User: The target is an SH3b domain-containing protein from Paracoccaceae.

Target sequence: MRPHFAALLALMIATGCSAGSGAVVKGAGPDDLLKLREGPGLDRKIIIGLPDGTRLTRQNCVTTNGKVWCKVFLTDKPGVSGYVSADYLAHR

Starting nanobody: QVQLVESGGGLVQPGRSLRLSCAASGYTISDDVLAWYRQAPGKQRELVASILTPSIILYADSVKGRFTISRDNGKNTVYLQMNSLKPEDTAVYYCNVGVGKYWGQGTQVTVSS

Co-folded model of the target and the binder:
Amino acid sequence: MRPHFAALLALMIATGCSAGSGAVVKGAGPDDLLKLREGPGLDRKIIIGLPDGTRLTRQNCVTTNGKVWCKVFLTDKPGVSGYVSADYLAHR
Amino acid sequence: QVQLVESGGGLVQPGRSLRLSCAASGYTISDDVLAWYRQAPGKQRELVASILTPSIILYADSVKGRFTISRDNGKNTVYLQMNSLKPEDTAVYYCNVGVGKYWGQGTQVTVSS
């Protein structure tokens, strides 16, 4: 008896958008870094703080409780990814 | 009561090395983001380096390749190895836990001929 697993091929068009998805952290301030979080929301665990000027590649964004959160990865270190408040993202 | 105590600062000539240590008491750092900041006279405090895991480490561009952050969870301590020091590295260096949650009192690093 062979179990067949339906492979859910979520073919995300997960190639990040080209130059239009580039972002930079702005307005977080010197002591109060932009928090990169495991999920969208202030209650989600902080992965690391990002200073102003950090280059990010922005992916999709979601609206939670009236606030916009975007999935991002660090442009210079793509294995580091998470969610940030869109309030602190400027386009590059 | 949480205390963060920095040590290892001092006066050194350019090109030399220093190693900063920050020992935590009253708080277990093993699951937190650890960081070093610095503040030069008349300037805003800036992030120098931060670490969550060996694969999640961030450096300021001005120190990449010269400074290395590390942690020893067994000693409840974070380190900053500073090589090839320049006069521009002169500052008070602060240990930080939890992205602004707890701060040390700072240790002076002066790089001067």

Nothing here has been measured: all structures and effects on binding are a model's predictions.

Numbering each chain sequentially, what happens in the first trial, nanobody isoleucine 56 to asparagine?

Reply: Predicted affinity is far lower. Ile56, in CDR2, packs against target Ile47, Ile48 and Val80, whereas the variant has no reliable pose. A polar amide probably suits this greasy patch poorly.

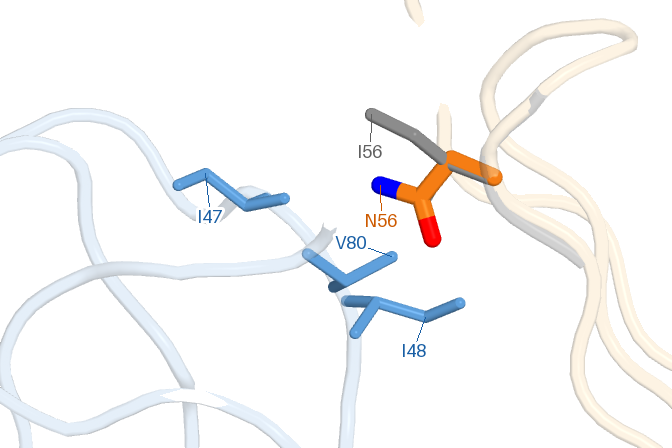
Isoleucine 56 to asparagine, overlaid on the parent's pose by Ile47, Ile48 and Val80, with the old side chain gray, the new orange and target residues blue. These views use one predicted model apiece and draw its polar contacts as dashes; the text follows the consensus of the predictions, so the two can differ.

User: What about serine 55 to glycine?

Reply: The variant is predicted to bind much more weakly. Ser55 only grazes target Val80, so contacts don't explain why the model can no longer place the nanobody. Glycine may make CDR2 too flexible.

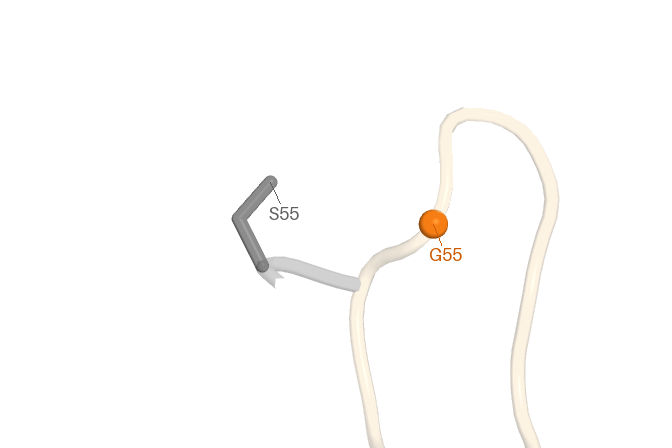
Serine 55 to glycine, overlaid on the parent's pose, with no target residue near enough to draw.

User: And isoleucine 57 to glutamate?

Reply: It underperforms in silico. Both residues make a backbone hydrogen bond to target Lys77, and glutamate gains no salt bridge with it. The contacts leave the decline unexplained.

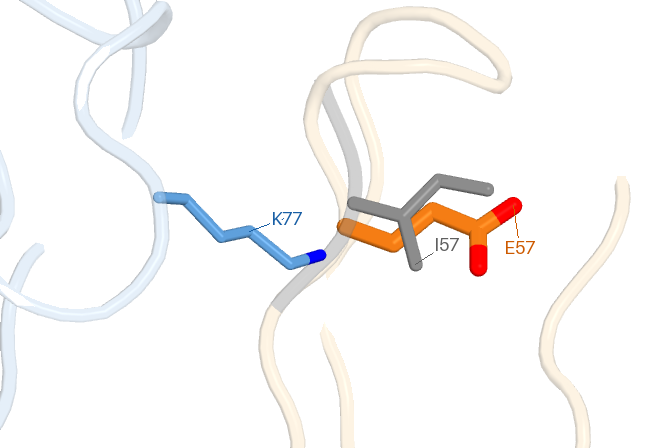
Isoleucine 57 to glutamate, with target Lys77.

User: How does serine 50 to aspartate fare?

Reply: The mutation is computed to be strongly unfavorable. Ser50, in CDR2, sits against target Ile48, and with aspartate the pose becomes uncertain. Burying a charge beside that hydrocarbon is probably costly.

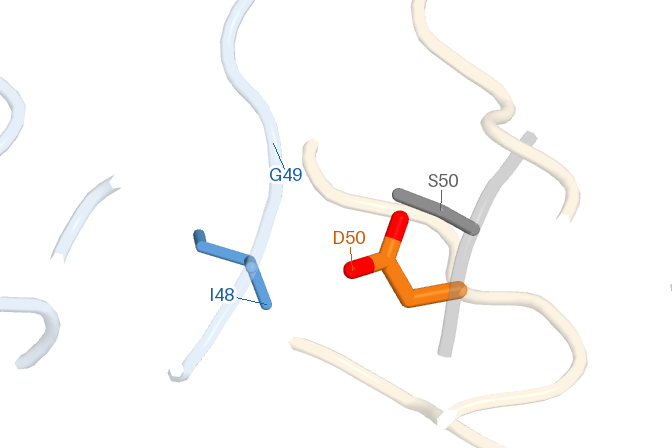
Serine 50 to aspartate, with target Ile48 and Gly49.

User: Leucine 52 to aspartate?

Reply: Predicted affinity is much lower. Leu52 rests on target Ile47, while the variant finds no convincing placement. A short, charged side chain likely cannot replace that packing.

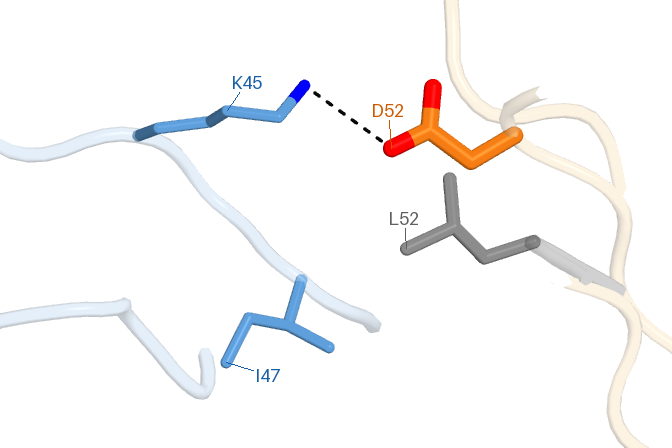
Leucine 52 to aspartate, with target Lys45 and Ile47.

User: What if valine 33 to isoleucine, leucine 52 to arginine and leucine 58 to tryptophan come together?

Reply: The combination outperforms in silico and becomes the parent sequence. Ile33, in CDR1, keeps valine's contact with target Ile48 and adds Ile46. Arg52 still packs on Ile47 and now hydrogen-bonds to the backbone of Ile46 and Ile47, despite the like charge of nearby target Lys45. Position 58 trades target Ile48 for Pro51.

Elsewhere, nanobody Asp31 pairs with target Lys45, and nanobody Asp61 with target Arg55, though close to target Asp76. The nanobody loses its Arg45 salt bridge to target Asp31, its Ile57 bond to Lys77 and its Val99 contact with Lys35. No single mutation can be credited.

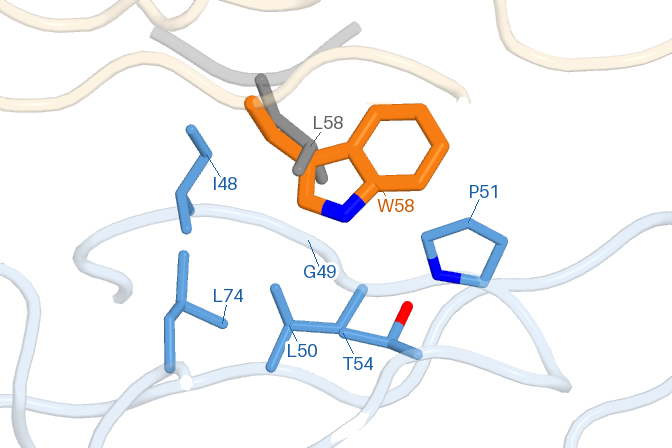
Leucine 58 to tryptophan, with target residues including Leu50, Pro51, Thr54 and Leu74.

User: On that parent sequence, what does isoleucine 56 to phenylalanine do?

Reply: It underperforms badly in silico. Isoleucine's packing on target Ile47 and Ile48 gives way to an unresolved pose. Phenylalanine is also hydrophobic, so shape seems to matter too.

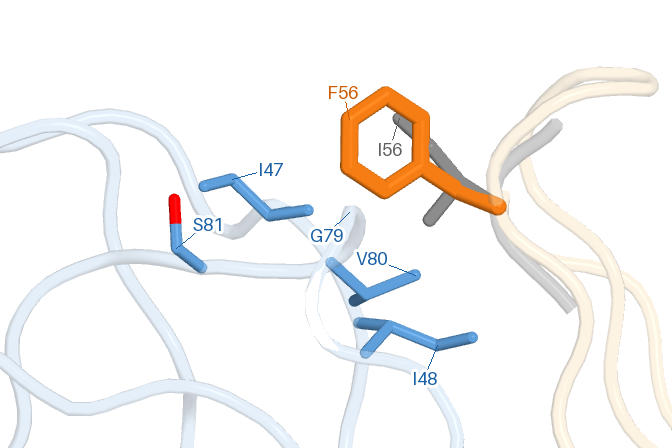
Isoleucine 56 to phenylalanine, overlaid on the parent's pose by target Ile47, Ile48 and Val80.

User: How about isoleucine 33 to phenylalanine, serine 55 to lysine and isoleucine 56 to glutamate?

Reply: Together they are computed to be highly unfavorable, with no dependable pose. In the parent sequence, Ile33 and Ile56 cover target Ile46 through Ile48, while Ser55 brushes Lys77 and Val80. Added bulk or charge could disrupt that fit, but the three effects cannot be separated.

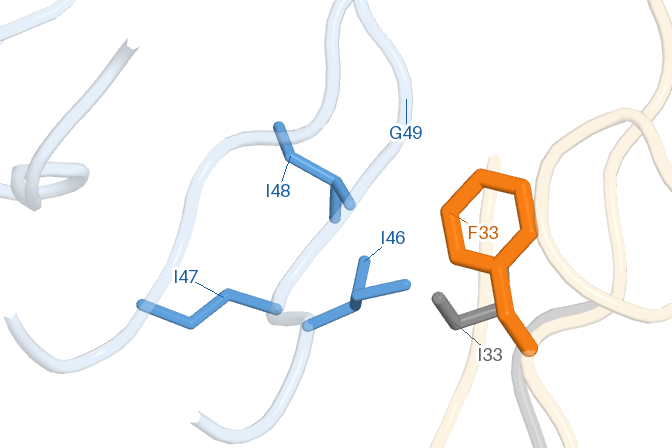
Isoleucine 33 to phenylalanine, with target Ile46 through Gly49.

User: And isoleucine 33 to leucine alone?

Reply: Binding is predicted to be far weaker. Ile33 packs on target Ile46 and Ile48, yet its isomer yields no trustworthy complex. The site may prefer branching next to the backbone, as in valine and isoleucine.

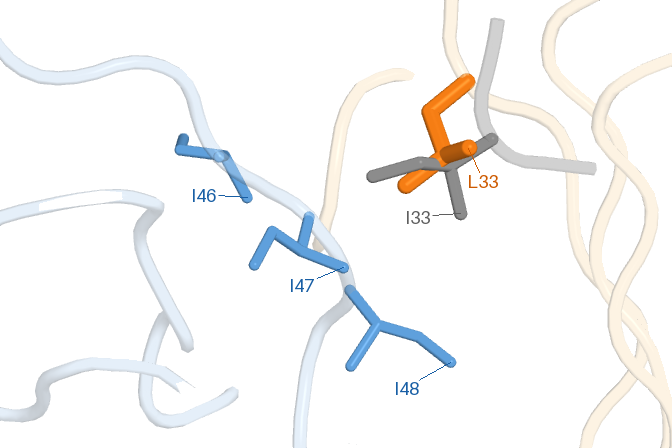
Isoleucine 33 to leucine, with target Ile46, Ile47 and Ile48.

User: What comes of isoleucine 57 to tyrosine?

Reply: Predicted affinity is higher, and this becomes the parent sequence. Ile57 has only glancing contact with target Ile48, Leu74 and Lys77. Tyrosine packs against Lys77 and hydrogen-bonds to it, plausibly because a ring with a hydroxyl suits lysine's long stem and polar tip.

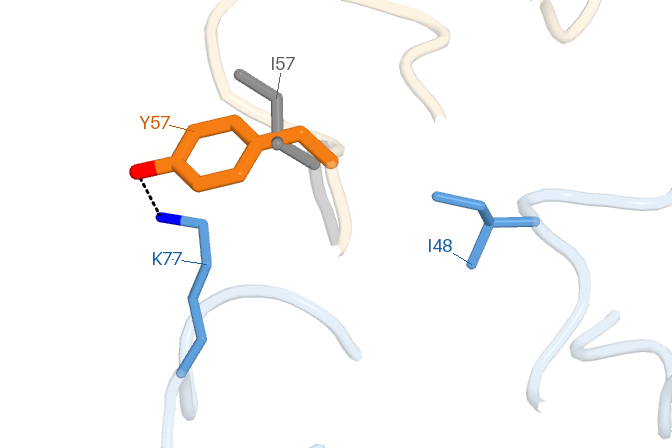
Isoleucine 57 to tyrosine, with target Ile48 and Lys77.

User: What about tyrosine 57 to threonine with glycine 100 to arginine?

Reply: The pair is predicted to bind more tightly and is carried forward. Thr57 gives up tyrosine's hold on target Lys77, and nanobody Leu47 leaves target Leu33. In CDR3, where glycine had no steady contact, Arg100 packs on target Asp31 and hydrogen-bonds to its backbone. That foothold may outweigh the losses, though neither mutation is tried alone.

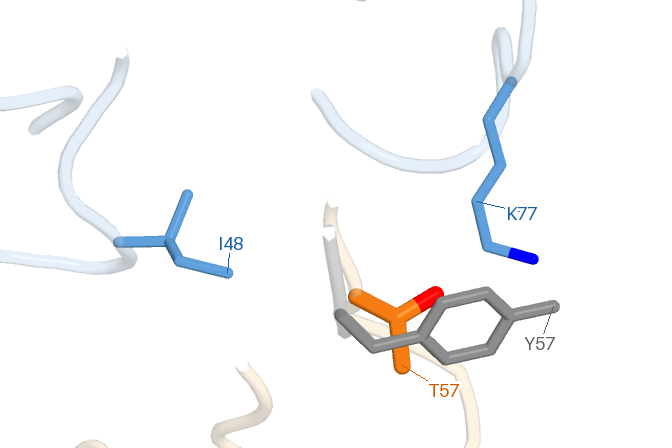
Tyrosine 57 to threonine, with target Ile48 and Lys77.

User: What does isoleucine 56 to asparagine do in this background?

Reply: Again, predicted affinity is far lower. Ile56 still lies on target Ile47 and Ile48, and asparagine leaves the pose in doubt, suggesting that this hydrophobic contact remains important.

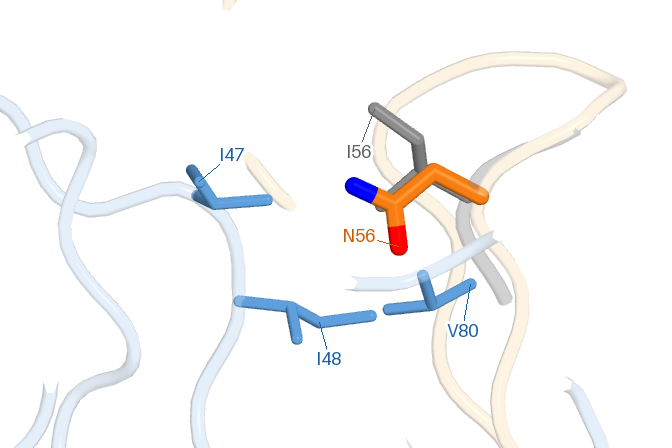
Isoleucine 56 to asparagine, overlaid on the parent's pose by target Ile47, Ile48 and Val80.

User: And tryptophan 58 to leucine?

Reply: This reversion is computed to be unfavorable. Trp58 now packs on target Leu50, Pro51 and Leu74 and hydrogen-bonds to Thr54, while leucine keeps only Pro51. Nanobody Asp31 also loses its salt bridge to target Lys45, although Thr57 gains a hydrogen bond to target Lys77. Tryptophan's broad ring and NH donor appear to help.

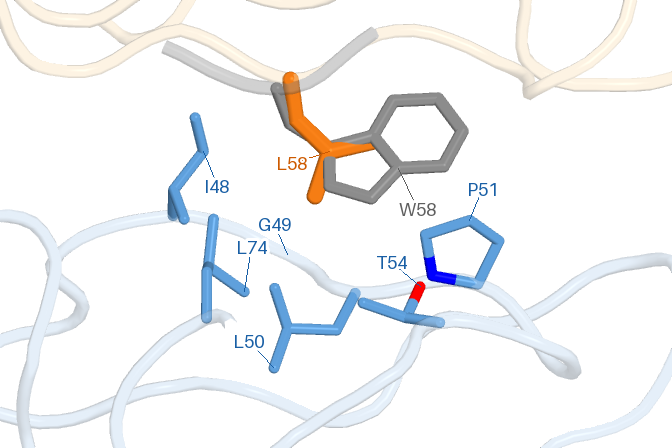
Tryptophan 58 to leucine, with target residues including Leu50, Pro51, Thr54 and Leu74.

User: How do serine 55 to glycine and valine 99 to leucine fare together?

Reply: They underperform by a wide margin in silico, giving no credible pose. Ser55 only skims target Lys77 and Val80, as Val99 in CDR3 does Leu33 and Lys35. Glycine 55 was strongly unfavorable alone earlier, so it may be enough to explain this.

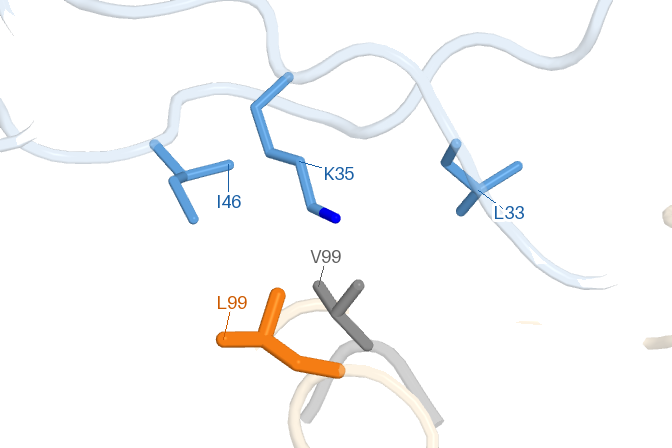
Valine 99 to leucine, overlaid on the parent's pose by target Leu33, Lys35 and Ile46.

User: What about nanobody aspartate 31 to tryptophan with arginine 100 to tyrosine?

Reply: The variant is predicted to bind far more weakly, and its placement is uncertain. The mutations remove nanobody Asp31's salt bridge to target Lys45 and Arg100's hold on target Asp31. Either loss, or the added bulk, could be responsible.

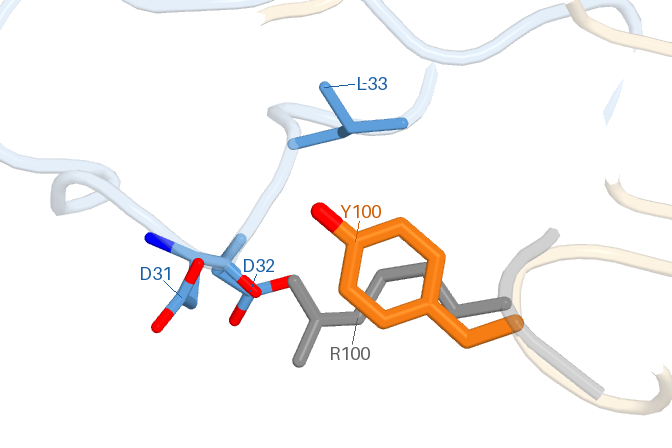
Arginine 100 to tyrosine, overlaid on the parent's pose by target Asp31, Asp32 and Leu33.

User: And serine 50 to aspartate with tryptophan 58 to phenylalanine?

Reply: Predicted affinity is much lower. Asp50 keeps the contact with target Ile48 and adds a hydrogen bond to the Gly49 backbone. Phe58 packs on target Leu50, Pro51 and Thr54 but loses Leu74 and the Thr54 hydrogen bond. Nanobody Ile33, Leu47 and Arg52 gain packing on target Ile46, Leu33 and Ile47, respectively. A buried charge and the smaller ring may both outweigh those additions.

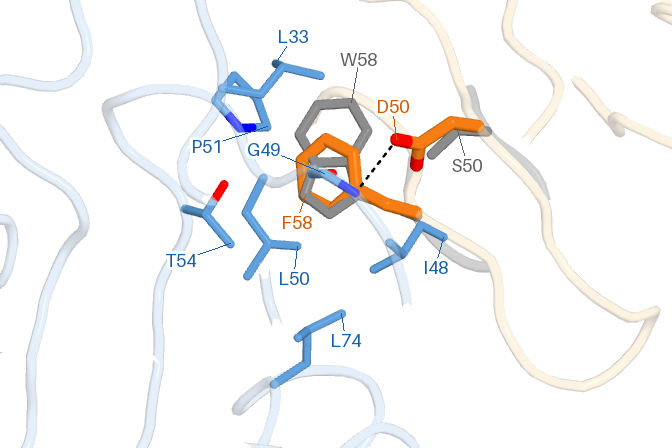
Serine 50 to aspartate and tryptophan 58 to phenylalanine, with target residues including Ile48, Gly49, Pro51 and Thr54.

User: What does valine 99 to leucine do alone?

Reply: It is computed to be favorable and is kept. Where valine hardly meets target Leu33 and Lys35, the longer leucine packs on Ile46, and nanobody Arg52 regains packing on target Ile47. This points to glycine 55 as the liability in the earlier pair.

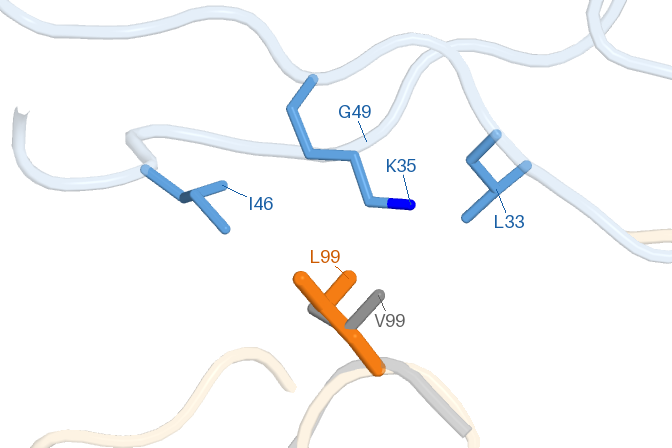
Valine 99 to leucine, with target Leu33, Lys35, Ile46 and Gly49.

User: Which design is best overall, and what does this target want?

Reply: That latest variant is best, carrying Ile33, Arg52, Thr57, Trp58, Leu99 and Arg100. It is predicted to bind far more tightly than the start, with a confidently modelled interface.

Final sequence: QVQLVESGGGLVQPGRSLRLSCAASGYTISDDILAWYRQAPGKQRELVASIRTPSITWYADSVKGRFTISRDNGKNTVYLQMNSLKPEDTAVYYCNVGLRKYWGQGTQVTVSS

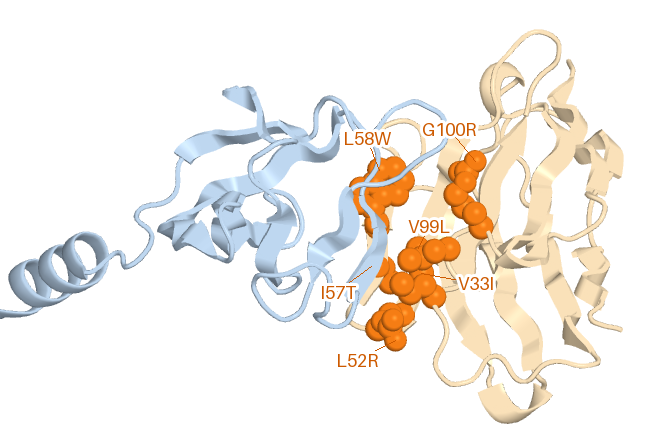
The final complex, with the target pale blue, the nanobody pale orange and mutated side chains as orange spheres.

The predictions favor closely fitted cover for the target's Ile46 to Ile48 strand edge and adjoining loop: isoleucine at nanobody positions 33 and 56, leucine at 99 and a small, neutral serine at 50. They favor tryptophan at 58, spanning target Pro51 and Leu74 and bonding to Thr54. Arginines at 52 and 100 reach the target's backbone, though both arrive alongside other mutations. In the framework, Leu47 meets target Pro51, while Asp61 and Lys64 pair with target Arg55 and Asp76, each also near a like charge. Position 57 accepts tyrosine or threonine.

The predictions argue against acidic residues at nanobody positions 50, 52 and 57, glycine at 55, leucine at 33, polar or aromatic replacements at 56, and a smaller side chain at 58.